Designing a minibinder against a bacterial hemerythrin-like protein

An aspartate sits on the helical surface of our target, its negative charge right beside a leucine, a methionine and a glycine. Polar and oily chemistry are close neighbours at this site, which belongs to a bacterial hemerythrin-like domain-containing protein. Every structure and binding outcome here is computed, not measured.

The target sequence is: MDANRALDFLYHTHTTLRAQLPAIATGLHRLVHGKATDHAAVALLIGHVTALRCAAEDHFQQEEHYLFPILVECLPEVAGAVNGLLTDHDDMRYLINTLLAALQRIPQEHQAIEEASTCASRYLRLLGDHAEMEEETFFRYAQDHLDPQRLTELGTTLNAARTK

The starting binder, 68 residues long, is: MTLREKYEEAIRGWSPDDDVIFKGQALVVIYLLRRQLGYSLREVKDFFIKVRPDLADEIDELFSPFLV

The binder's second helix lies across the site. Its Val20, Lys23 and Leu27 meet the target's Glu77, and its Val28 rests on Gly80. Further along, its Tyr31 and Arg35 engage that aspartate, Asp88, while its Arg34 pairs with Glu136. From the third helix, Leu41 also touches Glu136, and from the fourth, Phe66 lies against the target's Thr137 and Tyr141. We mutate the binder and compare each variant with the parent, meaning the best design so far.

We begin with L62M, and the modelled interface deteriorates sharply. Leu62, in the fourth helix, only grazes the target's Tyr141, and methionine makes no lasting contact. So small a change in contacts hardly explains the result, though the leucine may help position its own helix.

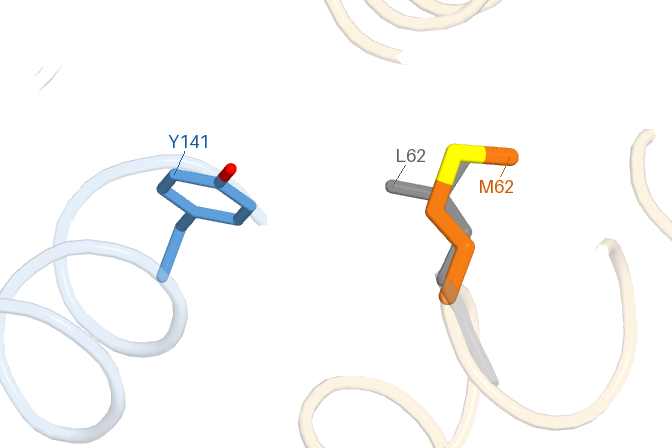
L62M near the target's Tyr141, with the old side chain in gray, the new one in orange and target residues in blue. Throughout, dashed lines are the polar contacts of just the one model drawn; the discussion ignores those that don't recur across predictions.

R35L+P65T comes out far behind in the prediction. In the parent, Arg35 forms a salt bridge with the target's Asp88 and leans on Leu126, while Pro65 touches Asp144. The variant cannot be placed on the target with confidence. Leucine has no charge to offer Asp88, which is a plausible cost, but the proline changes too and may share the blame.

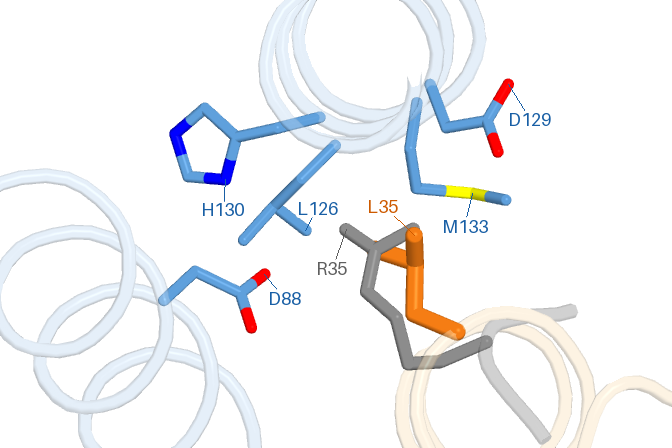
R35L among the target's Asp88, Leu126, Asp129, His130 and Met133.

With E9A+L33S, the modelled interface improves. Neither position, in the first and second helices respectively, has steady contact with the target before or after. The contacts therefore offer no explanation, and we cannot say which mutation matters. Both are carried forward in the new parent.

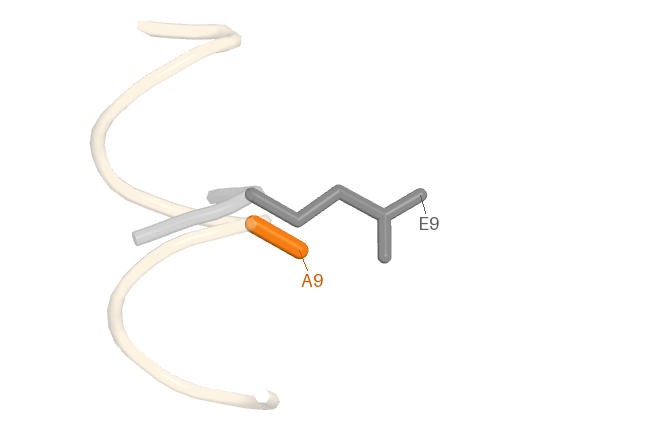
E9A, with no target residue close enough to be drawn.

R35V+F66K is predicted to diminish binding severely, and no reliable arrangement of the complex emerges. Valine cannot reproduce the salt bridge from Arg35 to the target's Asp88. Lysine replaces the ring that lay against Thr137 and Tyr141, and brings a positive charge near the target's Arg140. Either change could be costly.

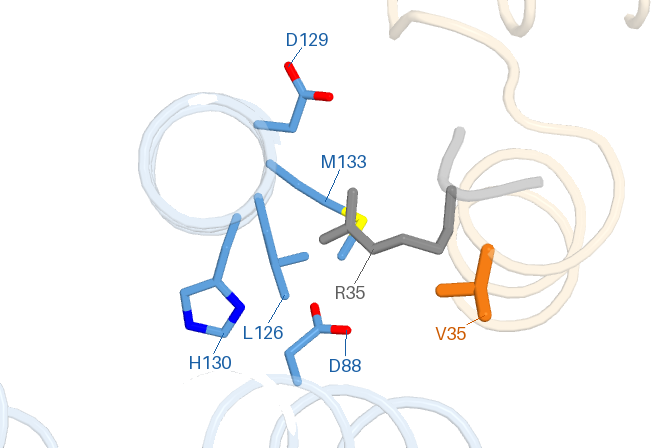
R35V with the target's Asp88, Leu126 and Met133 nearby.

L62W is expected to hurt a great deal. Where leucine brushed the target's Tyr141, we now have a bulky indole, and the binder's placement becomes uncertain. With both flexible methionine and large tryptophan faring badly, I infer that leucine's particular shape matters here, perhaps for packing within the binder.

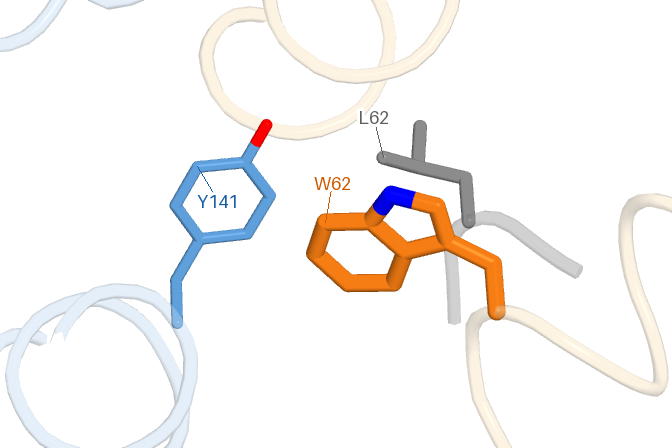
L62W beside the target's Tyr141.

Next is L27H, which is expected to reduce affinity drastically. Leu27, in the second helix, nestles against the target's Glu77, Val78 and Tyr141. With histidine, the prediction settles on no trustworthy complex. A polar ring needs partners for its nitrogens, and this largely oily patch probably supplies them poorly.

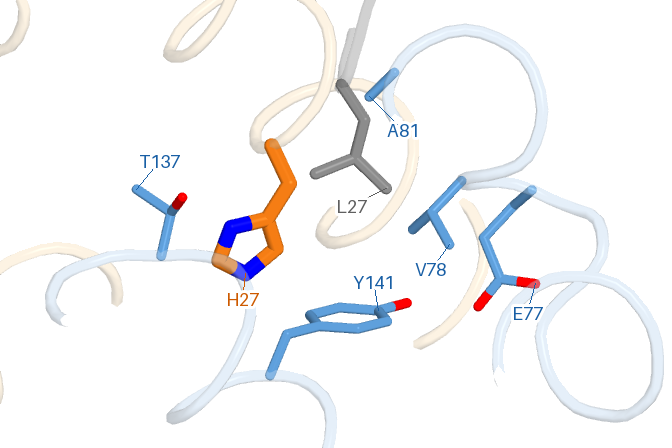
L27H facing the target's Glu77, Val78, Ala81, Thr137 and Tyr141.

L27F is expected to enhance affinity. Phenylalanine keeps the leucine's contacts with the target's Glu77, Val78 and Tyr141, and also reaches Thr137. The patch seems to have room for a larger side chain, provided it is nonpolar. Phe27 joins the parent.

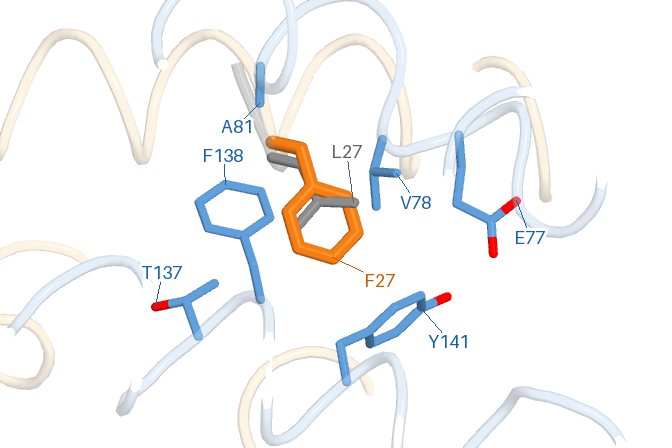
L27F surrounded by the target's Glu77, Val78, Thr137, Phe138 and Tyr141.

Y31K falls far behind in the prediction. Consider how much Tyr31 does: it lies against the target's Gly84, Leu85, Asp88 and Met133, and hydrogen-bonds to both Asp88 and the Gly84 backbone. Glycine has no side chain, so a flat ring can approach the helix closely. Lysine might seem a good partner for an aspartate, but it lacks that broad face, and the variant finds no convincing fit.

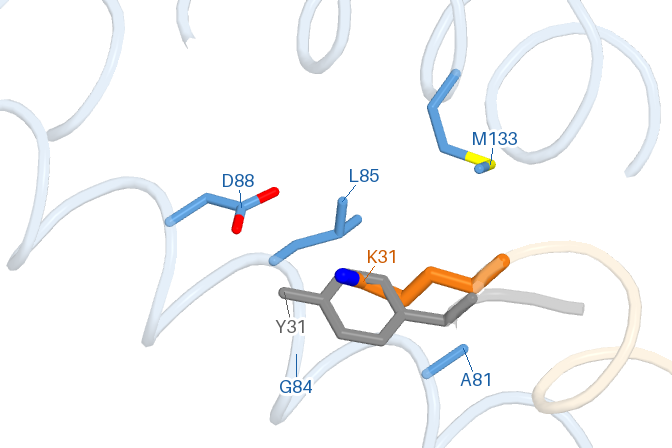
Y31K near the target's Gly84, Leu85, Asp88 and Met133.

Y31K+R35Q is also predicted to diminish binding greatly, although this time we have a complex to inspect. Lys31 forms a salt bridge with the target's Asp88, keeps the hydrogen bond to Gly84, and touches Leu85 and Met133. Gln35 offers Asp88 a hydrogen bond in place of arginine's salt bridge, and loses Leu126. Elsewhere, the binder's Leu41 picks up Thr137 and its Phe66 picks up Arg140, while Phe27 slips off Thr137. Since Y31K is already damaging alone, the glutamine's share is unclear. Notice that a reasonable-looking set of contacts can belong to a much poorer design.

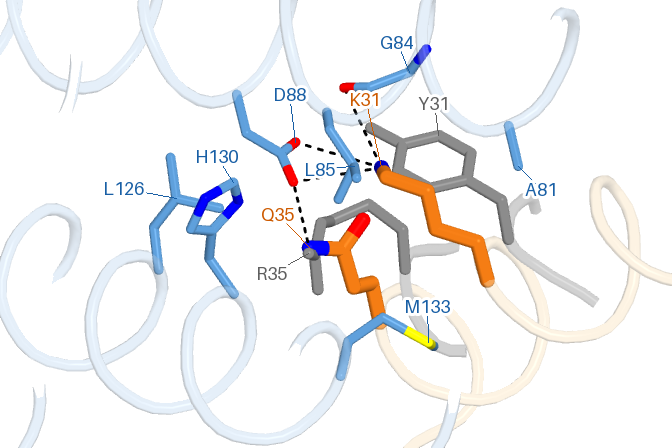
Y31K+R35Q with the target's Gly84, Leu85, Asp88, Leu126 and Met133.

F66A is expected to hurt. Phe66 covers the target's Thr137 and Tyr141, whereas alanine's methyl group maintains no contact. The ring probably contributes useful buried surface at this edge of the interface, although losing it costs less than losing the ring at position 31.

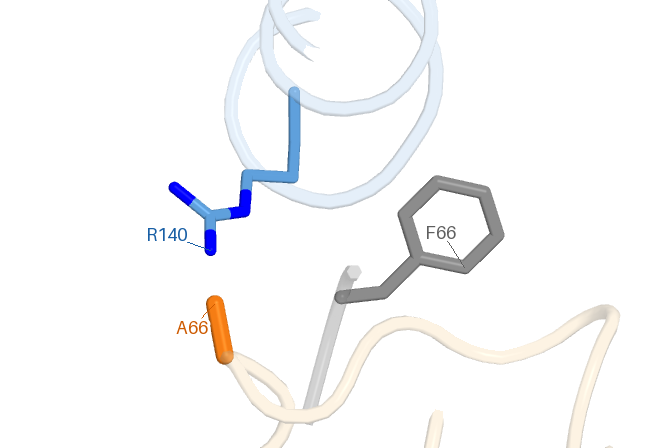
F66A near the target's Arg140, with the old binder laid onto the new pose.

I11V leaves the modelled interface essentially unchanged. Neither isoleucine nor valine at this first-helix position engages the target, and the binder apparently tolerates one less carbon there. The parent keeps Ile11.

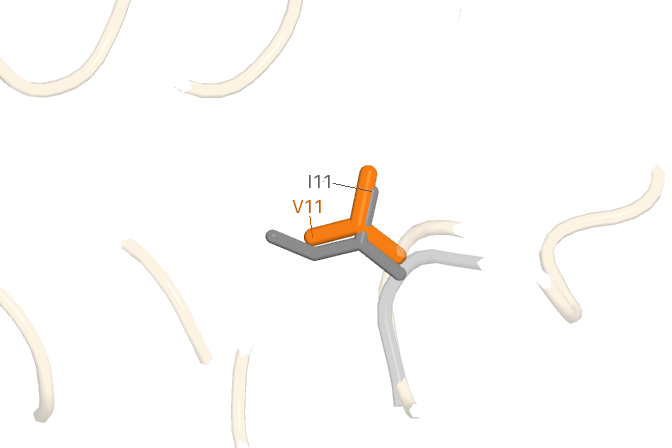
I11V, with no target residue near enough to appear.

Under K23S+F27L, the modelled interface deteriorates badly, and the binder has no well-defined position. Serine is probably too short to lie along the target's Glu77 as Lys23 does, and it removes a positive charge near that acid. Leucine undoes the earlier gain at position 27. Leucine did support a complex in earlier parents, so I suspect the serine adds to the damage, but it is never tested alone.

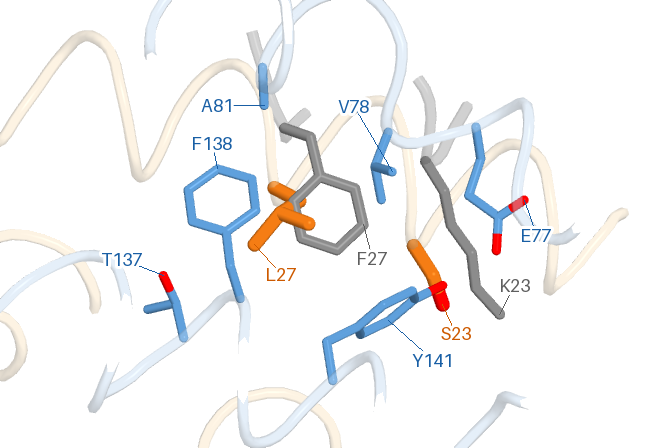
F27L among the target's Glu77, Val78, Thr137, Phe138 and Tyr141.

V20L comes out about level in the prediction. Valine touches the target's Glu77, and leucine extends to Pro76 as well, while the binder's Phe66 gains contact with Arg140. Extra contact at this end of the second helix seems to buy little, so Val20 stays.

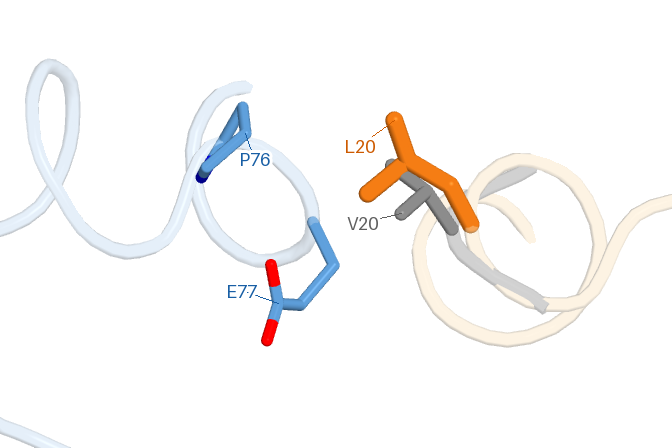
V20L next to the target's Pro76 and Glu77.

R34L is expected to reduce affinity steeply. In the current parent, Arg34 forms salt bridges with the target's Glu132 and Glu136 and rests on Met133. Leucine could in principle suit the methionine, but offers nothing to the acids, and no dependable complex is predicted. This single mutation suggests that arginine's charge and reach matter here.

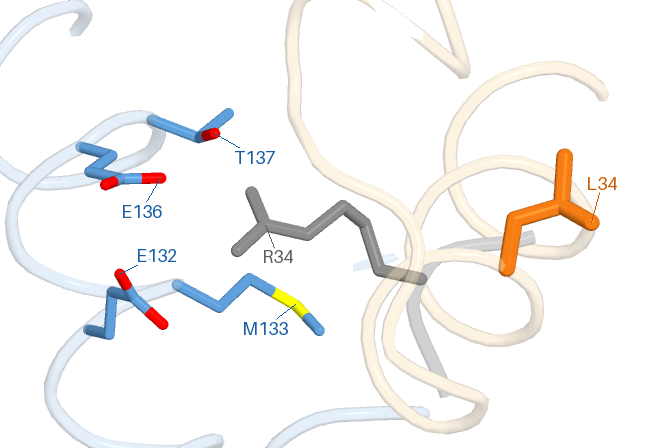
R34L near the target's Glu132, Met133, Glu136 and Thr137, with the variant laid onto the earlier design's pose.

G24K+Y31N ends up far behind in the prediction, with the binder's placement unresolved. Gly24 only skims the target's Glu77, and a lysine there might crowd the approaching helices despite its complementary charge. Asparagine can hydrogen-bond, but is probably too short to span Gly84, Leu85, Asp88 and Met133 as tyrosine does. We cannot separate these effects.

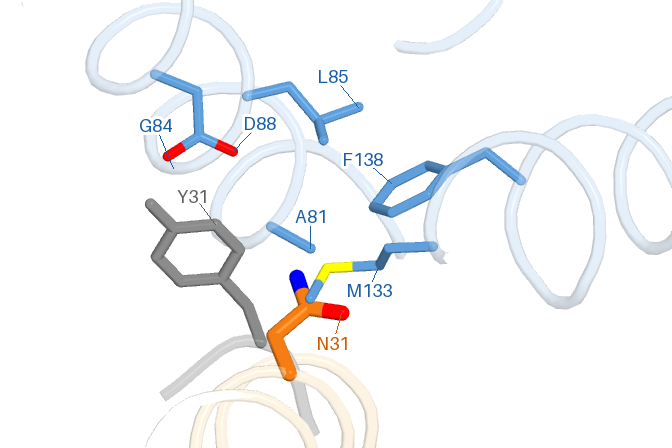
Y31N facing the target's Gly84, Leu85, Asp88 and Met133.

R34N+P65R is predicted to diminish binding heavily, and the two chains adopt no clear arrangement. Asparagine gives up the charge that Arg34 presents to the target's Glu132 and Glu136. Pro65 lies just at the fringe of Arg140, Asp144 and His145, where arginine would meet both like and opposite charges. The result fits what R34L suggests, though replacing the proline may also contribute.

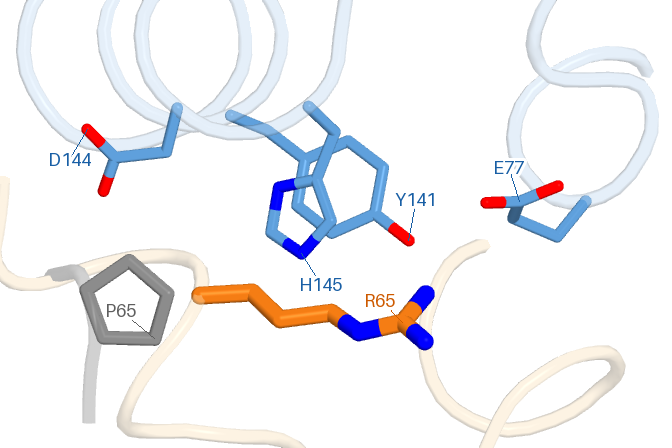
P65R near the target's Tyr141, Asp144 and His145, with the variant laid onto the earlier design's pose.

V29M is predicted to boost binding. Neither valine nor methionine at this second-helix position holds a contact with the target. The visible changes lie elsewhere: the binder's Phe27 now reaches Phe138, and its Phe66 meets Arg140. Methionine, which suits helices better than valine, may subtly adjust how the binder presents those rings. Met29 is carried forward.

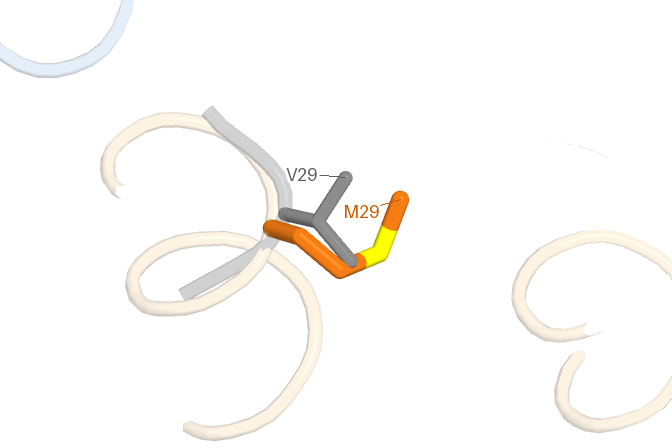
V29M, with no target residue within drawing range.

With K23R+F66Y, the modelled interface deteriorates greatly. Both mutations look conservative: Arg23 still lies on the target's Glu77, and Tyr66 still meets Thr137, Arg140 and Tyr141. However, the binder's Phe27 loses Phe138, and its Arg34 loses Met133. The larger side chains may shift the binder's seating, but these contacts explain the size of the drop only weakly, and neither mutation can be singled out.

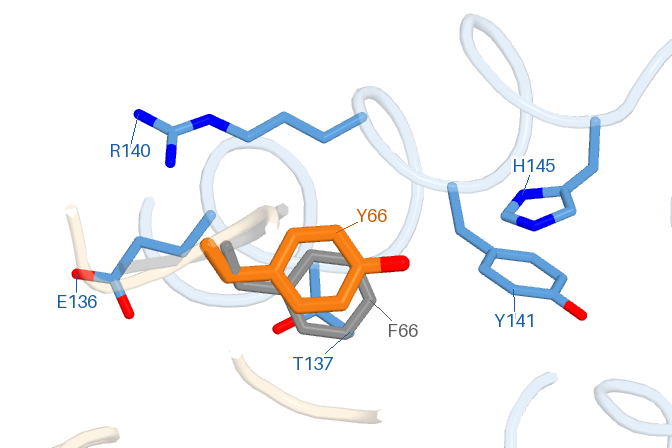
F66Y among the target's Glu136, Thr137, Arg140, Tyr141 and His145.

F27I is expected to hurt substantially. Isoleucine retains the target's Val78, Phe138 and Tyr141 but lets go of Glu77 and Thr137. The binder's Phe66 also loses Arg140, while its Pro65 gains Asp144. Being hydrophobic is evidently not enough. Isoleucine branches close to the backbone, and probably fits this patch less well than either leucine or phenylalanine.

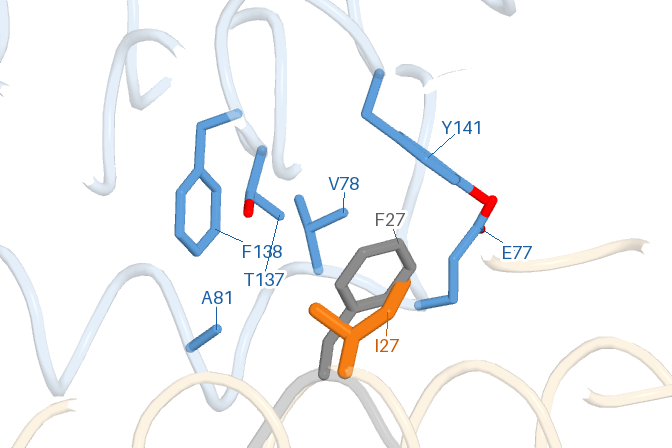
F27I against the target's Glu77, Val78, Thr137, Phe138 and Tyr141.

The best design overall carries E9A+L27F+V29M+L33S. It comes out far ahead of the start in the prediction, with a confidently modelled interface, even though Phe27 is the only new residue that steadily touches the target.

Its sequence is: MTLREKYEAAIRGWSPDDDVIFKGQAFVMIYLSRRQLGYSLREVKDFFIKVRPDLADEIDELFSPFLV

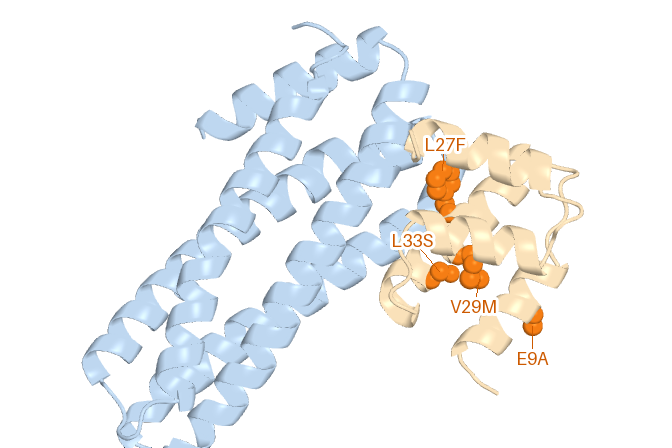
The whole final complex, with the target in pale blue, the binder in pale orange and the side chains that differ from the start as orange spheres.

So what does this target want from a binder? The predictions favor a helix that presents a large nonpolar ring, Phe27, to the patch around the target's Val78, Thr137, Phe138 and Tyr141. One turn along, they favor Tyr31, which combines a flat face over Gly84, Leu85 and Met133 with hydrogen bonding to Asp88 and the Gly84 backbone. Next come long, positively charged side chains: Arg34 for Glu132 and Glu136, and Arg35 for Asp88, although Arg35 is only ever changed alongside another residue. Phe66 covers Thr137, Arg140 and Tyr141 at the edge, and Lys23 beside Glu77 is worth keeping on less direct evidence.

The predictions argue against histidine or isoleucine at binder position 27, losing the ring at 31 or 66, removing the charge at 34, and replacing Leu62 with methionine or tryptophan. Positions 11 and 20 tolerate the small hydrophobic swaps tried. Away from the contact surface, the predictions favor Met29 and the pairing of Ala9 with Ser33, so residues that never touch the target deserve attention too.